Substitutions in an antibody against a gp53-like domain-containing protein

The target is a gp53-like domain-containing protein from Enterobacteriaceae: MLIAGVKTEFYVQWGNATVRNSTGVITLPVAFPNKRLLVLANDITEAATSVVTFGINTDASKSSFTFFSAIGSSESNAGQFAWLAIGY

The starting antibody Fv, numbered sequentially along each chain, is: VH: EVQLVESGGGLVKPGGSLRLSCAASGFTFRLYVMHWVRQAPGKGLEWVSSIYSSSSDTYYADSVKGRFTISRDNSGNSLFLQMNSLRVEDTAVYYCARGLITVIGGQNEYRIDNWGQGTLVTVSS VL: QSVLTQTPSASGTPGQRVTISCSGSRSNGGFDYVYWFQQFPGAAPQLLIYRYDNRPSGVPARFSGSKSDTSASLAISGLRSEDEAHYYCAAYDESIGQYVFGGGTKVTVL

Folding the sequences together gives this model.
């Protein structure tokens, strides 16, 4: 991929977590050399009526991210979830 | 600056009740696990209770289960410990402590990273 | 029920190395992560070591942690008079949601 006309290697990292809390810190397997661009997180559940949604912190950490979890407008334990982080 | 300030300690007779408070500042309180840890005079540290950011997830040491209730007010940045049926053995300095959950390689770590200065509870006839 | 057993005391002269041990089991068997706390007389505890051998920012490098299968150790190299304190190990038993502390080690600087 080219950023400002320069060939740039991108890294994709992913994992699963189980956290009995409405926030926590996920340490990435490898720190991004330059910048964390995007983190997505999604509930791992078979309960269609209680799907957890995730917010991701806005900090500039290259080696971790903080998540926040809720059901609707109420804070909720994250439980099992998958995450995906992209950066360079 | 993380600050935790306990209050509500004092002298109480056996069988009595007391409510401890901890005022938190310098961090987003609602996001953290909170703990009570006590220390009897001249003795070591004893974990008492924990409350997760969801106020329905609470845990207690066997020695206080059924007598103590931990709670939190996230909008008021406050942690509480309701202590009922107090015994002489509950005499201690009670510390408020902040917990952080970190996931590393799929394994969870539960560190206590900040402590208040404590409030003394004395249970004596 | 998890139990952590610590050496009750240790001593040394300035410049010496002092080692404190912490051993025990969880209700599910084996060790989880071990944490170390330092407590000066009349003061609250402070986090000294987390995850066996990691130092928080501001903790001097002369404090180090290590682990084996059934125990953890805290070492203080280059002992200084200001290191005189009580040291507690701790662990978390995730299966029952409980913390446990060791009985504490009083370090005396001679």
């Amino acid at each position: 991929m080219l950023i400002a006309g320069v060939k740039t290697e991108f890294y994709v990292q992913w994992g699963n977590a189980t956290v009995r809390n409405s926030t926590g810190v996920i340490t990435l397997p490898v720190a991004f050399p330059n910048k964390r661009l995007l983190v997505l997180a999604n509930d791992i559940t078979e309960a269609a009526t209680s799907v957890v949604t995730f917010g991701i912190n806005t900090d500039a950490s290259k080696s971790s991210f903080t998540f926040f979890s809720a059901i609707g407008s109420s804070e909720s334990n994250a439980g099992q979830f998958a995450w995906l982080a992209i950066g360079y | 600056e993380v600050q935790l300030v306990e209050s509500g300690g004092g002298l109480v007779k056996p069988g009595g009740s007391l409510r401890l408070s901890c005022a938190a500042s310098g961090f987003t309180f609602r996001l953290y696990v909170m703990h009570w840890v006590r220390q009897a005079p001249g003795k070591g540290l004893e974990w008492v209770s924990s409350i997760y950011s969801s106020s329905s997830d609470t845990y207690y040491a066997d020695s206080v289960k059924g007598r103590f209730t931990i709670s939190r007010d996230n909008s008021g940045n406050s942690l509480f410990l309701q202590m009922n049926s107090l015994r002489v053995e509950d005499t201690a300095v009670y510390y408020c402590a902040r917990g952080l959950i970190t996931v590393i390689g799929g394994q969870n770590e539960y560190r206590i990273d900040n402590w208040g200065q404590g409030t003394l509870v004395t249970v004596s006839s | 029920q998890s139990v952590l057993t610590q050496t009750p005391s240790a001593s040394g002269t300035p410049g010496q190395r002092v080692t404190i041990s912490c051993s025990g089991s969880r209700s599910n068997g084996g060790f989880d992560y071990v944490y170390w706390f330092q407590q000066f007389p009349g003061a609250a505890p402070q986090l000294l070591i987390y995850r066996y051998d990691n130092r928080p920012s501001g903790v001097p490098a002369r404090f180090s942690g290590s682990k084996s299968d059934t125990s953890a150790s805290l070492a203080i190299s280059g002992l200084r008079s200001e290191d005189e304190a009580h040291y507690y190990c701790a662990a978390y038993d995730e299966s029952i949601g409980q913390y446990v502390f060791g009985g504490g080690t009083k370090v005396t600087v001679l």

All structures and outcomes here are computed, with each effect inferred by comparing predicted interfaces rather than measured.

Is the variant with heavy-chain S53I, D57N and G106L likely to gain or lose affinity?

Result: It is predicted to lose a great deal, and no reliable complex emerges. Heavy-chain S53, in CDR-H2, normally hydrogen-bonds to target N21 and S22, while D57 bonds to target N77 and G106 grazes target N16. Isoleucine lacks serine's hydroxyl, a plausible cost, though the three effects cannot be separated.

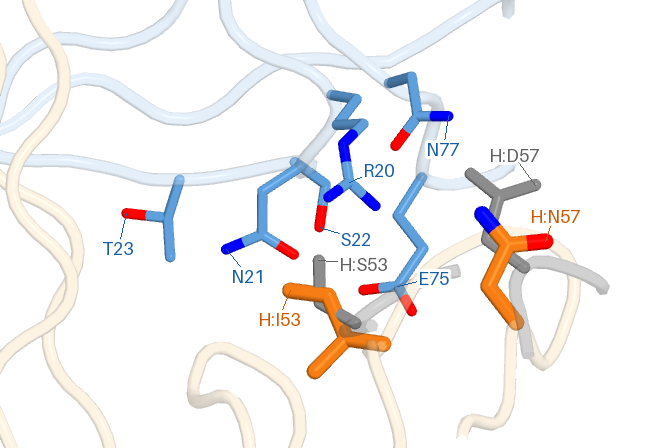
Heavy-chain S53I and D57N near target N21, S22 and N77, with old side chains gray, new ones orange and target residues blue. Each close-up shows one of several predicted models, with close polar atoms joined by dashes; a bond that most other predictions lack is treated as absent in the text.

Do heavy-chain L31N and T102F render the binder less effective?

Result: No, it is predicted to be more effective, and this becomes the best design so far. In CDR-H1, N31 keeps leucine's contacts with target T23 and F68 and adds hydrogen bonds to target N21, through the backbone, and S22. An amide plausibly suits this polar loop. In CDR-H3, F102 lies against target V25, as threonine did. Heavy-chain Y32, N74 and L100 gain contacts with target T23, E75 and V25 respectively, while D57 loses its bond.

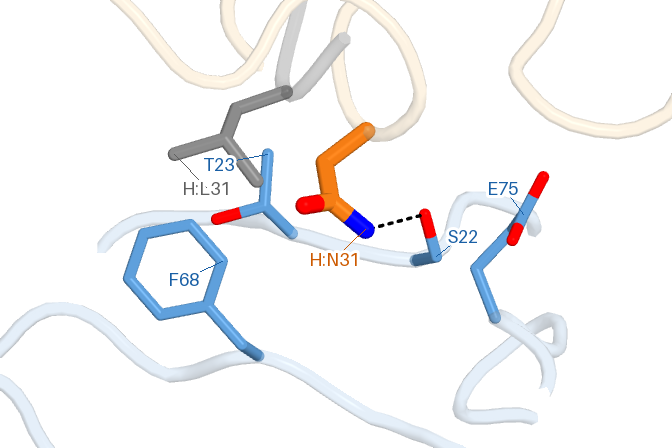
Heavy-chain L31N beside target S22, T23 and F68.

Do heavy-chain S53N, F102H and N108L make a better or a worse binder?

Result: A much worse one, by prediction, with no dependable placement on the target. The substitutions remove the hydroxyl facing target N21 and S22, put a more polar ring beside target V25, and delete the CDR-H3 amide that bonds to the backbone of target T18. Any of these could matter.

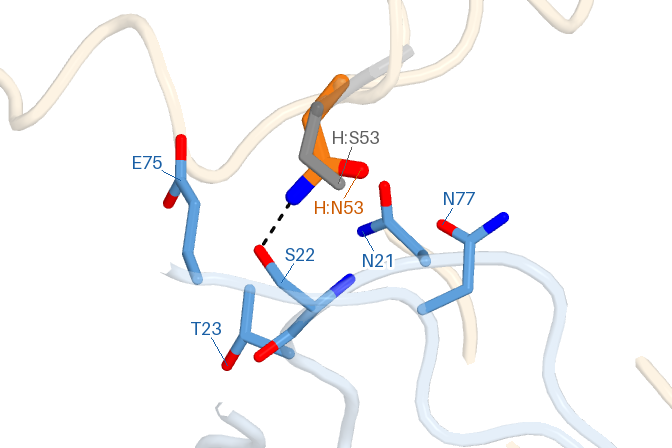
Heavy-chain S53N beside target N21 and S22.

Does combining heavy-chain F102M and V103F with light-chain E94Y raise binding?

Result: It doesn't; predicted binding falls sharply, and the complex is uncertain. Heavy-chain V103 normally pairs its backbone with target V25 and T27 and rests against target A17 and I26. Valine favors this strand-like geometry, which a bulky ring may disturb. Position 102 also changes beside target V25, whereas light-chain E94 has no consistent contact to lose.

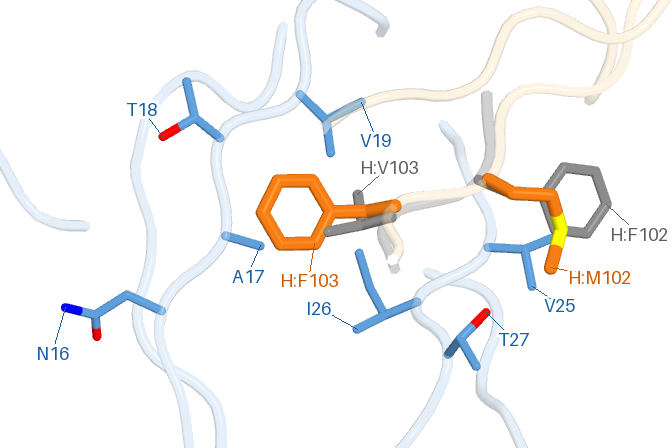
Heavy-chain V103F and F102M near target A17, V25, I26 and T27.

Are heavy-chain N31Q and S53A likely to gain or lose affinity for the binder?

Result: They are expected to lose affinity. The longer Q31 still touches target T23 and F68 but makes neither of asparagine's hydrogen bonds. A53 keeps only its backbone bond to target N21. Heavy-chain Y32 and N74 also lose contacts, although D57 and Y59 gain some. The thinner bonding around target N21 and S22 is a likely cause.

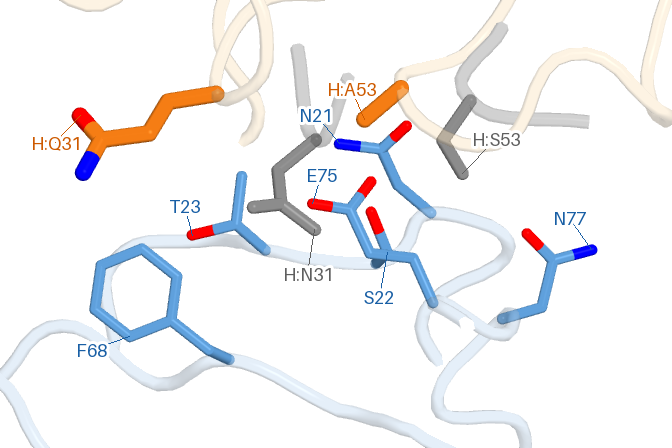
Heavy-chain N31Q and S53A near target N21, S22, T23 and F68.

Do heavy-chain N31S and N108I make the binder less effective?

Result: Yes, far less effective in the prediction, which yields no trustworthy binding arrangement. Serine has less reach than asparagine toward target S22, T23 and F68, and isoleucine's side chain cannot hydrogen-bond to the backbone of target T18.

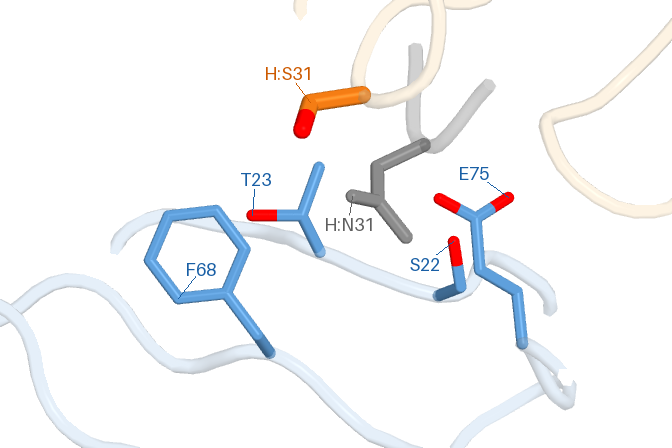
Heavy-chain N31S beside target S22, T23 and F68.

Do heavy-chain Y32L, V33D and I101F give a better or a worse binder?

Result: A far worse predicted binder, whose position on the target is unresolved. Heavy-chain I101 normally sits against target V19 and N21 while pairing its backbone with target V25, and phenylalanine may be too large there. The variant also removes the ring that meets target T23 and adds a charge at the edge of target N21.

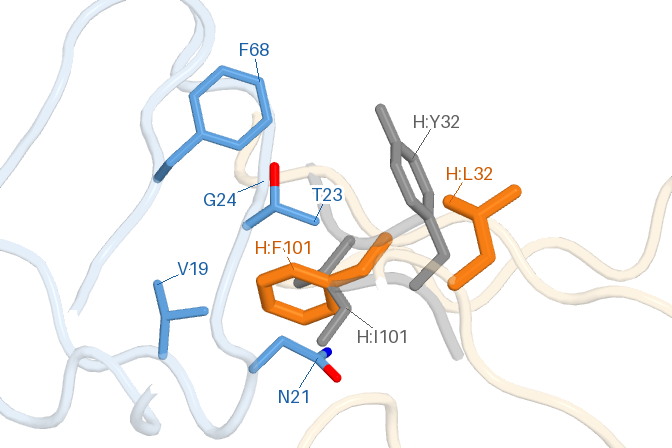
Heavy-chain I101F and Y32L near target V19, N21 and T23.

Do heavy-chain R30H, D57G and L100F raise binding?

Result: They don't; modelled binding drops steeply. Heavy-chain R30 forms a salt bridge with target E75, which the shorter, mostly neutral histidine only brushes. G57 gives up a faint contact with target R20. F100 reaches target G24 as well as V25, but N31 loses its hydrogen bonds and Y32 leaves target T23. The wider hydrophobic contact apparently does not compensate.

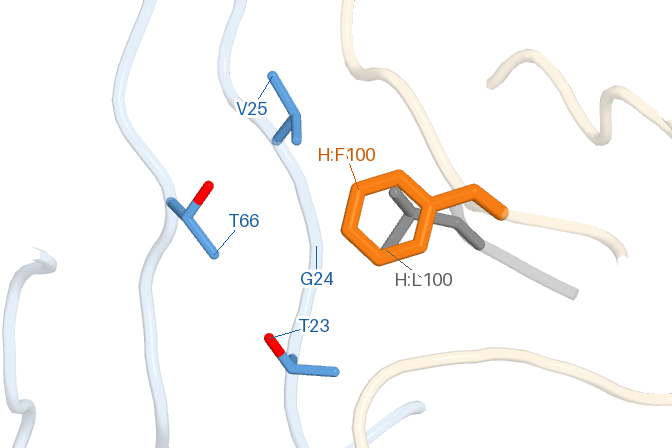
Heavy-chain L100F beside target G24 and V25.

Is the variant with heavy-chain N31F, S53T and F102T likely to gain or lose affinity?

Result: It is predicted to lose affinity. F31 touches target T23, F68 and E75 but lacks asparagine's hydrogen bonds. T53 preserves all of serine's bonds and fits more closely against target N21, while T102 still meets target V25. Heavy-chain D57 regains its bond, but Y32, N74 and V103 each lose an interaction. The contacts implicate the reversal at 102 or the ring at 31 more than T53.

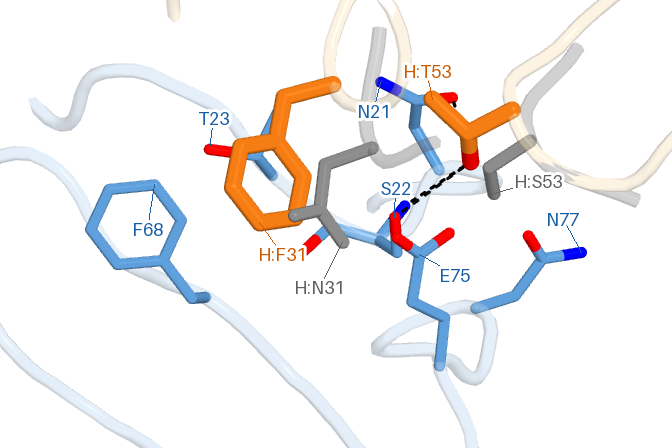
Heavy-chain S53T and N31F near target N21, S22, F68 and E75.

Do heavy-chain Y52F, I101V and F102L leave the binder less effective?

Result: Yes, much less effective by prediction, although the substitutions are conservative. V101 keeps its backbone pairing but, one carbon shorter, no longer reaches target V19. F52 touches target R20 as well as N21, and L102 stays against target V25. Heavy-chain N31 loses its hydrogen bonds, R30 sits less closely against target E75, and D57 regains its bond. The gap beside target V19 may contribute.

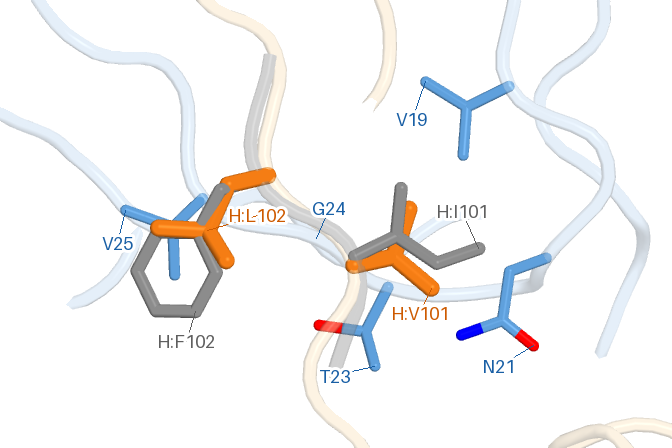
Heavy-chain I101V and F102L near target V19, N21 and V25.

Do heavy-chain R30N, Y32K and F102P produce a better or a worse binder?

Result: A far worse one is predicted, without a credible complex. The charge that pairs with target E75 goes, as does the ring against target T23. Proline also restricts the backbone between heavy-chain I101 and V103, which could spoil their pairing with the target strand.

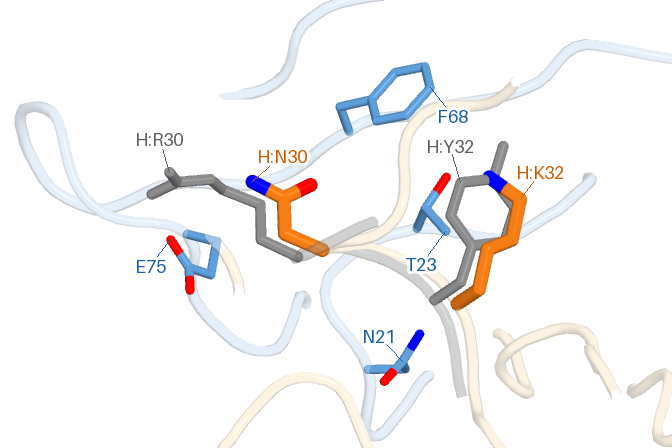
Heavy-chain R30N and Y32K, laid onto the earlier design's pose, near target T23 and E75.

Do heavy-chain S53D, D57E and N108W raise binding?

Result: They don't; computed binding is far lower, and the antibody has no well-defined placement. Aspartate puts a charge against target N21 and S22 and cannot donate a hydrogen bond as serine's hydroxyl does. Tryptophan replaces the small amide at target T18 with a large ring. Heavy-chain D57 has only a marginal contact, with target R20, at stake.

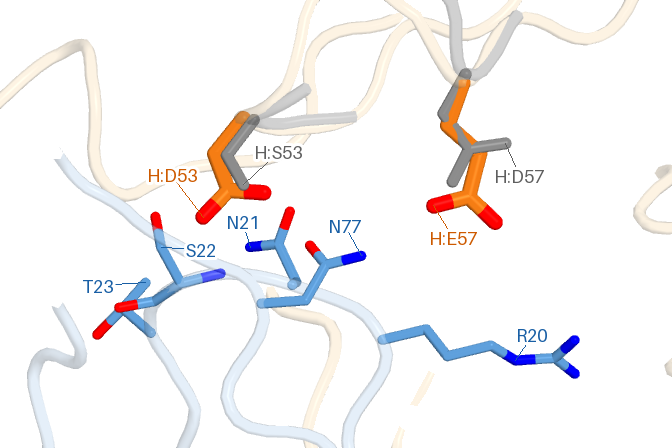
Heavy-chain S53D and D57E, laid onto the earlier design's pose, near target R20, N21 and S22.

Is the variant with heavy-chain V33I, S53T and S54V likely to gain or lose affinity?

Result: It is predicted to gain affinity and becomes the best design so far. I33 settles against target N21, which valine only skims. T53 keeps the hydroxyl bonds while also pressing against N21, and V54 reaches target S76, where serine has no lasting contact. Heavy-chain D57 bonds to target N77 again. Snugger packing seems to outweigh the loss of N31's hydrogen bonds and of R30's close fit against target E75.

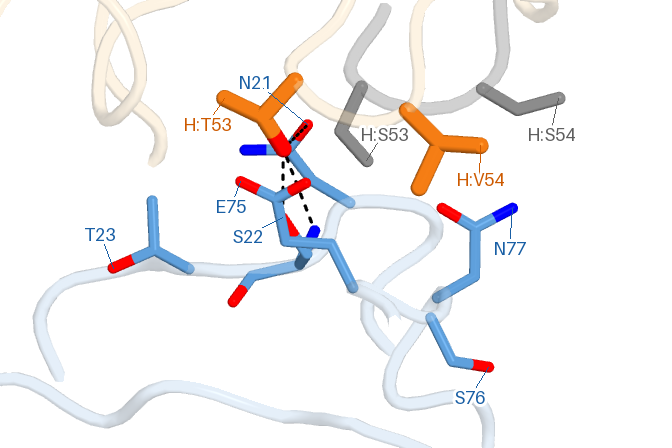
Heavy-chain S53T and S54V near target N21, S22 and S76.

Do heavy-chain V54I and I101G with light-chain E94I render the binder less effective?

Result: Yes, predicted effectiveness falls greatly, and no convincing complex forms. Glycine removes the side chain that lies against target V19 and N21 and may loosen the backbone paired with target V25. That looks more disruptive than enlarging heavy-chain V54 beside target S76 or changing a light-chain residue with no regular contact.

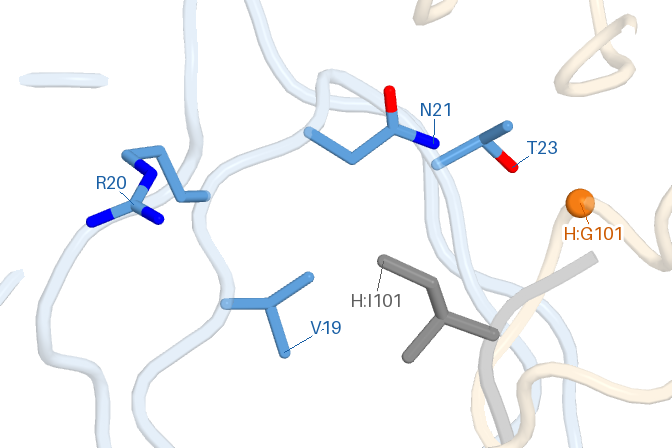
Heavy-chain I101G, laid onto the earlier design's pose, near target V19 and N21.

Do heavy-chain F102I and G106N with light-chain Y92F make a better or a worse binder?

Result: A better predicted binder, and the new best design so far. I102 rests against target V25, as phenylalanine does, and its branched side chain may favor a strand conformation. Neither heavy-chain 106 nor light-chain 92 steadily touches the target before or after, and heavy-chain L100 and I104 lose contacts with target V25 and T27. The contacts do not explain this gain.

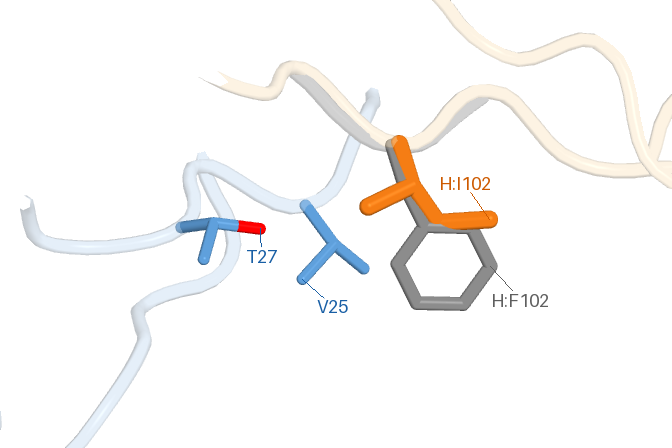
Heavy-chain F102I beside target V25 and T27.

Do heavy-chain T53M, Y59F and I102V raise binding?

Result: They don't; predicted binding is much lower. M53 touches target S22 and T23, but only its backbone bond to target N21 survives. F59, in CDR-H2, lacks the hydroxyl that bonds to target R20 and hardly reaches it. V102 still meets target V25, so the two missing hydroxyls are the likelier cause.

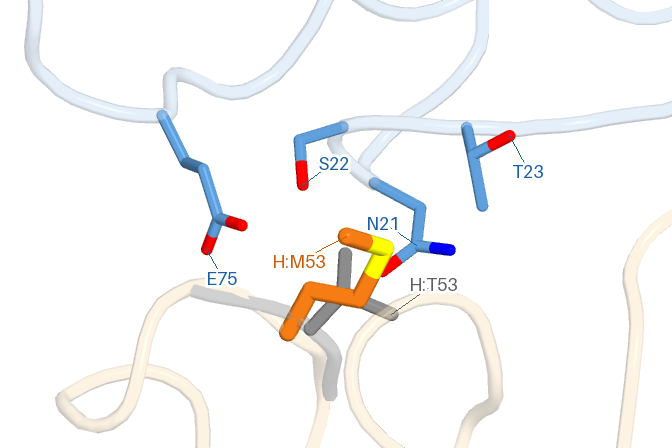
Heavy-chain T53M beside target N21, S22 and T23.

The best design overall carries heavy-chain L31N, V33I, S53T, S54V, T102I and G106N with light-chain Y92F. Its interface is modelled with confidence, and it is predicted to bind far better than the start.

Its sequence is: VH: EVQLVESGGGLVKPGGSLRLSCAASGFTFRNYIMHWVRQAPGKGLEWVSSIYTVSSDTYYADSVKGRFTISRDNSGNSLFLQMNSLRVEDTAVYYCARGLIIVIGNQNEYRIDNWGQGTLVTVSS VL: QSVLTQTPSASGTPGQRVTISCSGSRSNGGFDYVYWFQQFPGAAPQLLIYRYDNRPSGVPARFSGSKSDTSASLAISGLRSEDEAHYYCAAFDESIGQYVFGGGTKVTVL

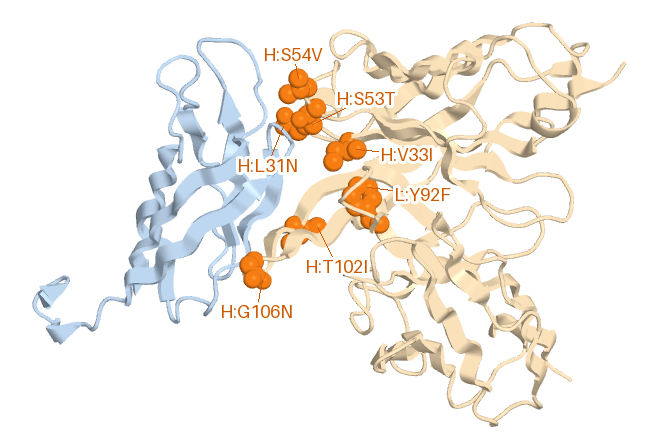
The whole final complex, with the target pale blue, the binder pale orange and side chains that differ from the start as orange spheres.

The predictions favor a heavy chain that grips the target's R20–S22 loop and pairs with its V25–T27 strand. At the loop, they favor a small hydroxyl side chain at heavy-chain 53, with threonine adding close contact to its bonds with target N21 and S22. Around it, heavy-chain I33 and Y52 lie against target N21, V54 meets target S76, Y59 bonds to target R20, and D57 bonds to target N77. Heavy-chain N31 touches target F68, though its hydrogen bonds appear dispensable.

Along the strand, the predictions favor branched hydrophobic side chains: heavy-chain I101 against target V19 and N21, I102 against target V25, and V103 against target I26, with 101 and 103 supplying the backbone pairing. Heavy-chain N108 adds an amide for the backbone of target T18.

The predictions argue against removing the hydroxyl at heavy-chain 53 or 59, resizing 101, putting proline at 102 or a ring at 103, and making 108 hydrophobic. Every variant changes several residues at once, so these preferences remain inferences, firmest at 53, 101 and 108, where the pattern recurs.